# Mutations in a helical minibinder against an acidic ferredoxin surface

The site on this Campylobacterota ferredoxin posed a mixed chemical problem. Aspartate and glutamate side chains lay beside loops bearing nonpolar side chains and exposed backbone, so a binder had to cover hydrophobic surface without stranding polar groups away from water.

Target sequence: MAVIITDICISCDACLDECPTESIVDNDENPTGEDIYYVNPETCTECIGDNDAPACADACPTEGCIQWDNRDSAANPVRDGKTAGEPCVED

Starting minibinder, 87 residues: PPKIVRRIVRELRNGRSPLMLLRRHAARMIRRQRRRSSATIIMNIRIYFDALIRRVRRELASSSLVRRFVRTVERVFREISRRIASR

Folding the sequences together gives this model.
């Protein structure tokens, strides 16, 4: 269960403090080696119980940057029917 | 609204300038992007600042406070652009 930060991330740090589970690390700590921020999929809850939408996506200045991951998705009401690869927040 | 937007709105409503907050955040972005070109860093700060203005404008009813905020943002952006260009 997680959201994913994509390669259009501008490393602006806007999302880091918004995550209620502290699941986001900066580009220096990204375990994939990419020069972007990273969401730990083991600790991300997709904001179930905390927010109506992922707080990181709401804070992100780049539209479409933060998307639903392809892991376990169908039961999460916060996704509101969206599928993996779609932006968490539109408009 | 994001925490930084709430803080900026609070500062403006209390008659305080968010200048140092904007400077510190821009400095952090520069550190995070040290492996990117100067042109890319400037562009990304522009993207961030434009989004920030849009969000603060959404939260503030006062056009005079918004204009003051925009002037402060543009001041910081000019400072940062000069600093990065001299690297």
């Amino acid at each position: 269960m997680a959201v994913i930060i994509t390669d259009i991330c501008i490393s602006c740090d806007a999302c880091l403090d918004e995550c209620p589970t502290e699941s986001i690390v900066d580009n220096d700590e990204n375990p994939t080696g990419e020069d972007i921020y990273y969401v730990n999929p083991e600790t991300c809850t997709e904001c179930i119980g905390d927010n109506d939408a992922p707080a990181c996506a709401d804070a992100c200045p780049t539209e479409g940057c933060i998307q639903w991951d392809n892991r376990d998705s169908a039961a999460n009401p916060v996704r509101d029917g969206k599928t993996a690869g779609e932006p968490c927040v539109e408009d | 609204p994001p925490k930084i937007v709430r803080r900026i709105v609070r500062e403006l409503r209390n008659g305080r300038s968010p200048l140092m907050l904007l400077r510190r955040h821009a400095a952090r972005m520069i550190r995070r992007q040290r492996r990117r070109s100067s042109a890319t860093i400037i562009m990304n700060i522009r993207i961030y600042f434009d989004a920030l203005i849009r969000r603060v404008r959404r939260e503030l009813a006062s056009s005079s406070l918004v204009r003051r905020f925009v002037r402060t943002v543009e001041r910081v952006f000019r400072e940062i652009s000069r600093r990065i260009a001299s690297r």

All structures and changes in binding were computed from predicted interfaces, and none was measured. Each variant was made from, and compared with, the best design up to that point, called the parent sequence.

## R34W/N44Y

With R34W/N44Y applied, contact with the target was predicted to weaken sharply. Binder loop residue R34 had formed a salt bridge with target D28, and N44 in helix 3 had rested against target I10. The variant could not be placed reliably, so its contacts were unknown. Lost charge or added bulk may have been responsible.

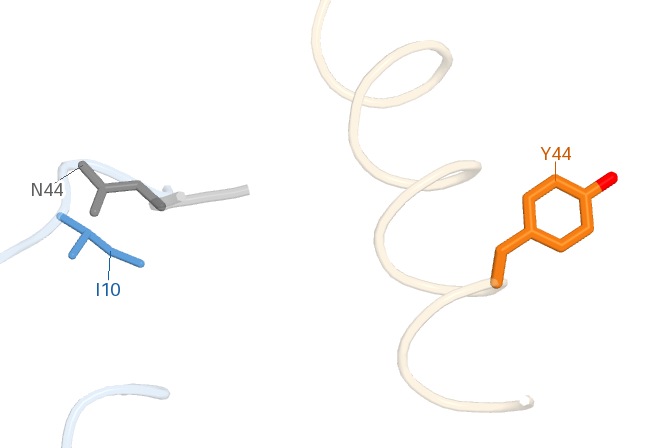
N44Y near target I10, with the variant overlaid on the parent pose (old side chain gray, new orange, target residues blue). Only one of the repeated predictions is pictured each time, with dashes for its possible hydrogen bonds; the text goes by what most predictions agree on, which may be fewer bonds.

## A51F/E59R

A51F/E59R was a predicted gain for binding and became the parent sequence. In binder helix 3, A51 had touched target P61, whereas F51 also reached A59 and C60. Binder R55 traded its contacts with those two residues for a salt bridge to target D58. Binder position 59 had no steady partner before or after, although arginine may have suited the acidic target. Neither mutation could be credited alone.

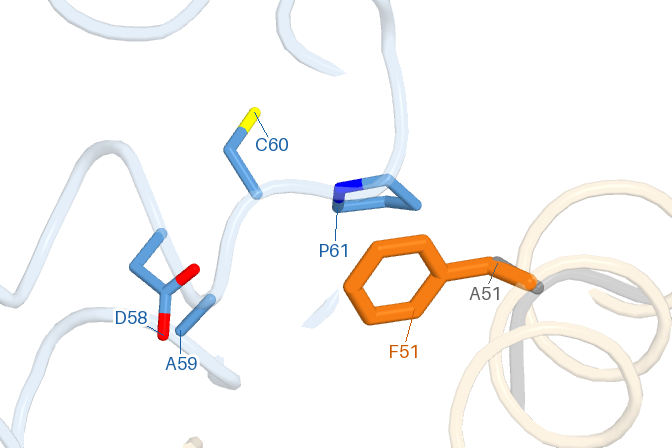
A51F beside target D58, A59, C60 and P61.

## Q33N

Modeled next was Q33N, which appeared to enhance binding and was carried forward. This helix 2 residue kept its hydrogen bond to the backbone of target I10, and binder M29 gained packing against I10. The shorter amide may have let the helix settle closer.

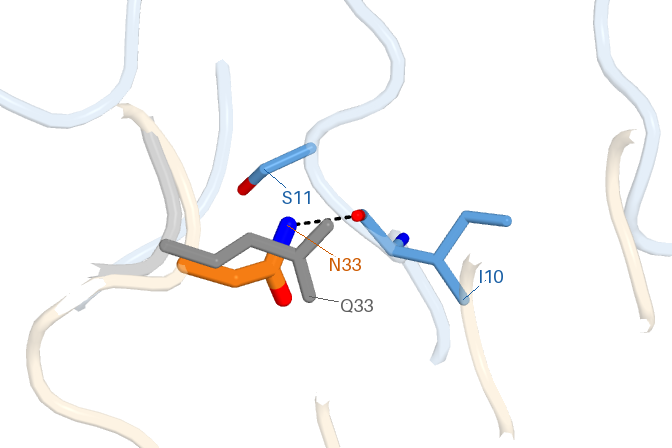
Q33N beside target I10 and S11.

## P1L

Relative to the parent sequence, P1L did not appreciably alter the predicted association and was not kept. The binder's N-terminal proline had grazed target D58, and leucine only brushed E18 and D58, consistent with a peripheral position.

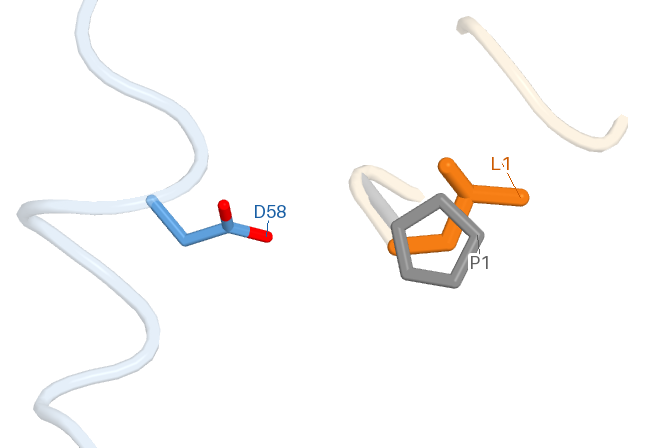
P1L near target D58.

## F51T

F51T seemed to leave modeled complex formation unaffected, and F51 stayed. Threonine touched only target P61. Binder R55 regained contact with target A59 and C60, perhaps compensating for the missing ring, although salt bridges from binder R55 to target D58 and from binder R36 to target D35 were lost.

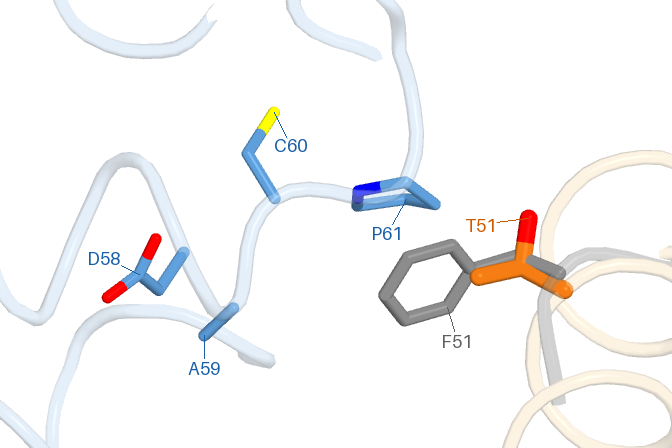
F51T beside target D58, A59, C60 and P61.

## D50N/I80Y

Under D50N/I80Y, binding was expected to persist essentially unchanged, and neither mutation was adopted. These positions, in binder helices 3 and 4, had no steady target contact in either form. Binder H25 lost its hydrogen bond to the backbone of target C12 at no evident cost.

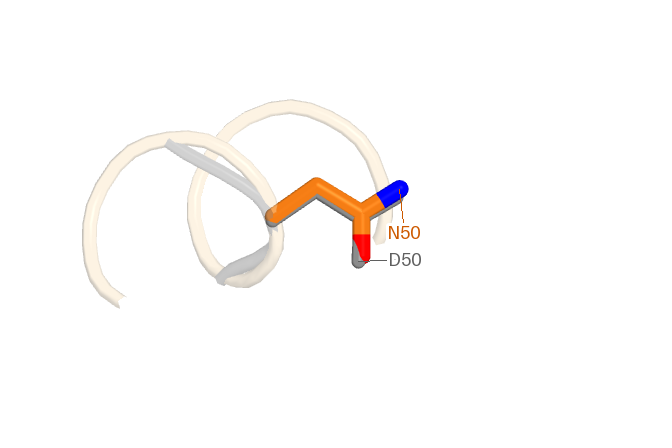
D50N, with no target residue close enough to draw.

## F51V

F51V was binding-neutral in the prediction and was set aside. Like threonine, valine retained only target P61, while binder R55 exchanged its D58 salt bridge for contacts with target A59 and C60. An aromatic ring thus appeared dispensable here.

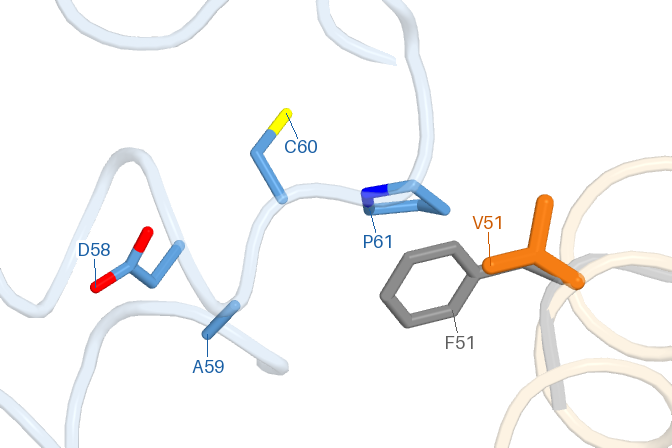
F51V beside target D58, A59, C60 and P61.

## H25D/R36H

When modeled, H25D/R36H appeared to enhance binding, and both mutations entered the parent sequence. In binder helix 2, D25 lacked the hydrogen bond that H25 had made to the backbone of target C12. In the following loop, H36 only grazed target D35, which R36 had held through a salt bridge and a backbone hydrogen bond. These losses did not explain the improvement.

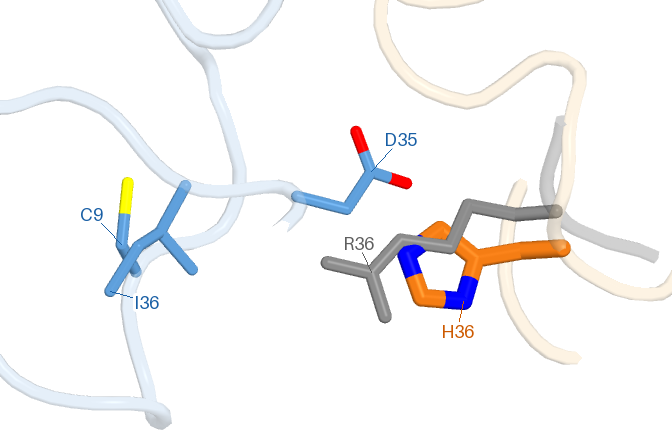
R36H near target C9, D35 and I36.

## R34A/Y48Q

Relative to the parent sequence, R34A/Y48Q greatly weakened the predicted association and was discarded. Alanine removed the salt bridge to target D28. In helix 3, Q48 touched target P61 in place of C12, and binder M29 lost its packing with target I10. Both charge pairing and nonpolar coverage probably suffered, but their effects were not separated.

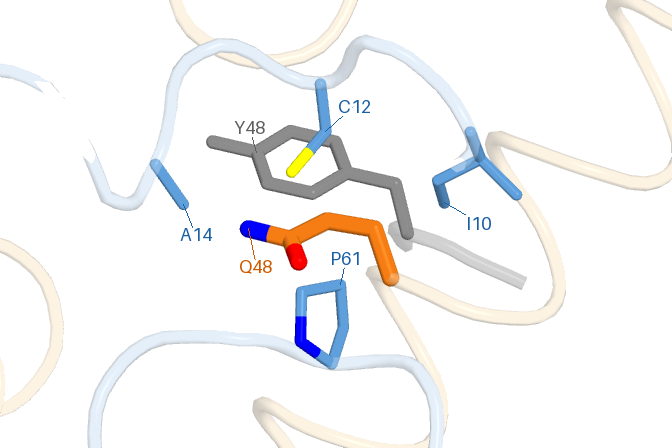
Y48Q near target I10, C12, A14 and P61.

## R35N

R35N seemed to make little difference to computed complex formation and was not retained. This binder loop arginine had paired with target D28 and D35, whereas asparagine scarcely reached D35. Binder R32 and R34 still engaged D28, which may have made R35 redundant.

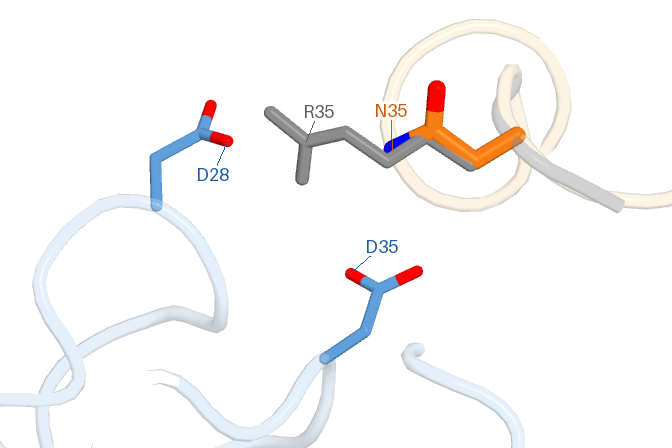
R35N near target D28 and D35.

## V9I/R67M

With V9I/R67M applied, binding was predicted to stay about the same, and the parent sequence stood. Neither position, in binder helices 1 and 4 respectively, engaged the target steadily before or after mutation.

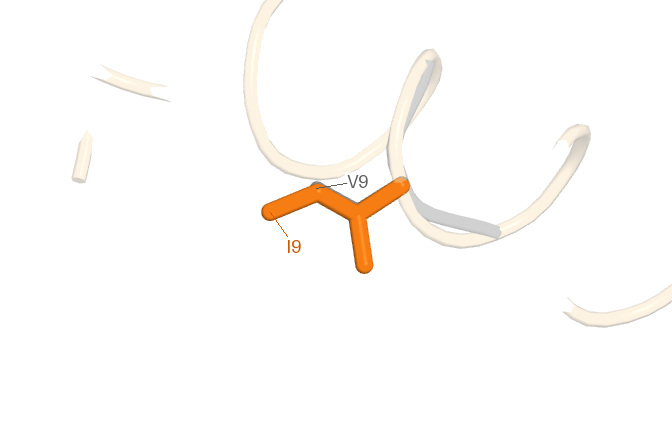
V9I, with no target residue within drawing range.

## R32H/Y48W

R32H/Y48W was a predicted loss for binding and was dropped. In binder helix 2, H32 still lay against target D26 and hydrogen-bonded to N27, but lost arginine's salt bridges to D26 and D28 and its hydrogen bond to Y37. Binder W48 extended its packing from target C12 to A14 and P61. That broader coverage apparently could not make up for a shorter, mostly neutral residue at position 32.

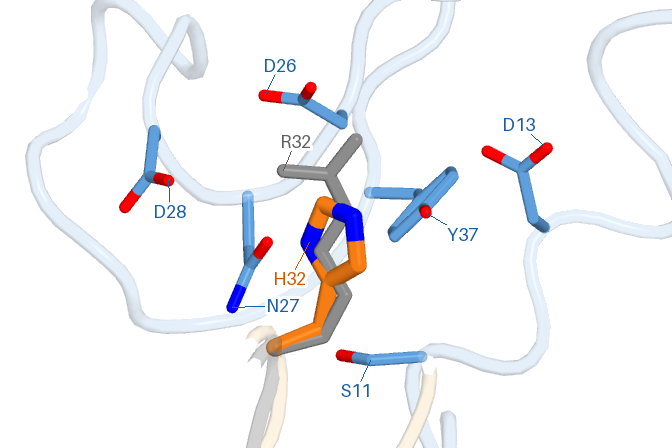
R32H near target D26, N27, D28 and Y37.

## R28Y/R32L

In the model, R28Y/R32L appeared to impair binding, so both helix 2 arginines stayed. Binder Y28 kept packing against target D13 but lost the salt bridge. Binder L32 touched target S11, D26 and Y37 without arginine's side-chain bonds, and binder R35 lost its pairing with target D28. Packing seemed a poor substitute for positive charge among these carboxylates.

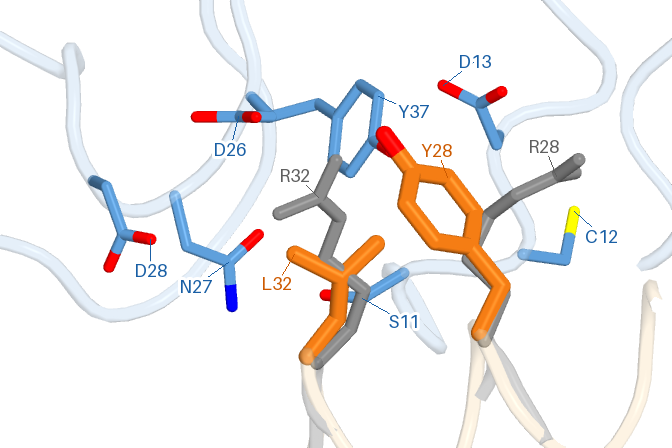
R28Y and R32L near target S11, D13, D26, D28 and Y37.

## A27S/H36R

Relative to the parent sequence, A27S/H36R left the computed association about level and was not adopted. Binder position 27, in helix 2, remained without a steady partner. R36 recovered its salt bridge and backbone hydrogen bond with target D35, suggesting that this pairing offered little net benefit.

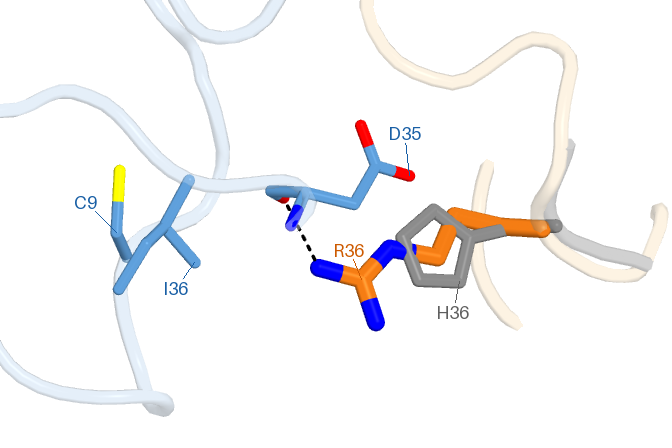
H36R near target C9, D35 and I36.

## N33Q/F51Y

N33Q/F51Y seemed to strongly disfavor modeled complex formation and was rejected. Binder Q33 lost the hydrogen bond to the backbone of target I10 and only skimmed the surface. Binder Y51 kept target P61 but replaced packing against A59 and C60 with a hydrogen bond to the A59 backbone. Reversing the favorable Q33N probably contributed, while the effect of tyrosine's hydroxyl was not isolated.

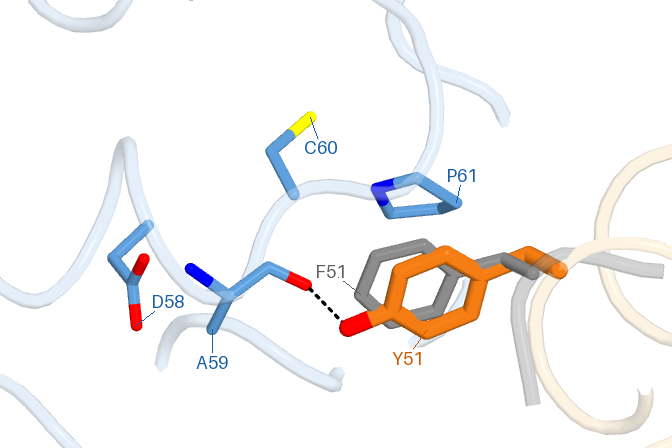
F51Y beside target D58, A59, C60 and P61.

## N33G/R54L

After N33G/R54L, contact with the target was expected to weaken greatly, and the pair was not kept. Glycine removed the hydrogen bond to target I10 and may have destabilized binder helix 2. In helix 3, R54 had only brushed target P61, and leucine made no steady contact. Position 33 was the likelier cause, though R54L could not be excluded.

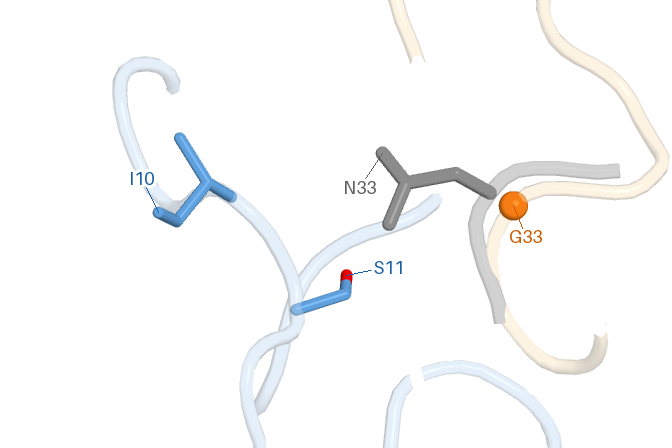
N33G beside target I10 and S11.

## Final design and interface requirements

The best design carried H25D/Q33N/R36H/A51F/E59R. It was predicted to bind far better than the starting design, with a confidently modeled interface.

Final sequence: PPKIVRRIVRELRNGRSPLMLLRRDAARMIRRNRRHSSATIIMNIRIYFDFLIRRVRRRLASSSLVRRFVRTVERVFREISRRIASR

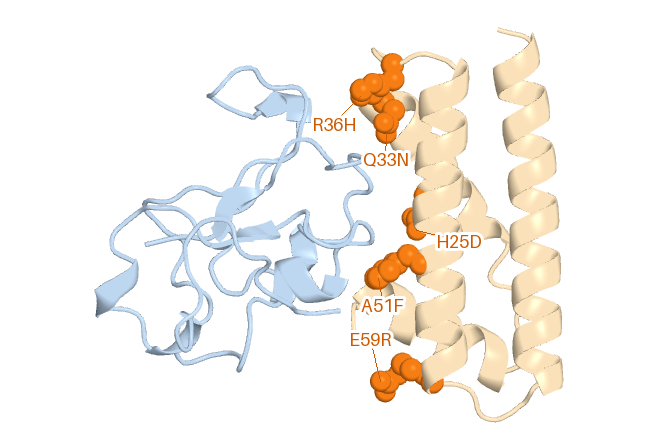
The final complex, with the target pale blue, the binder pale orange and the mutated side chains as orange spheres.

The predictions favored positive side chains facing the target's aspartates: binder R28 at D13, R32 at D26 and D28, and R34 at D28. Every variant replacing one of these fared worse, although each carried two mutations. Salt bridges from binder positions 35 and 36 appeared dispensable.

Along target I10 and C12, the preferred design combined packing by binder M29, N44, I47 and Y48 with a short amide, N33, bonded to the target backbone. Q33N was the only gain traced to a single mutation. Against target P61, binder position 51 accepted phenylalanine, valine or threonine about equally.

The predictions argued against exchanging the central arginines for neutral residues and against lengthening or removing the side chain at binder position 33. Binder Y44, Q48, W48, Y51 and L54 also warranted caution, having appeared only in unfavorable pairs.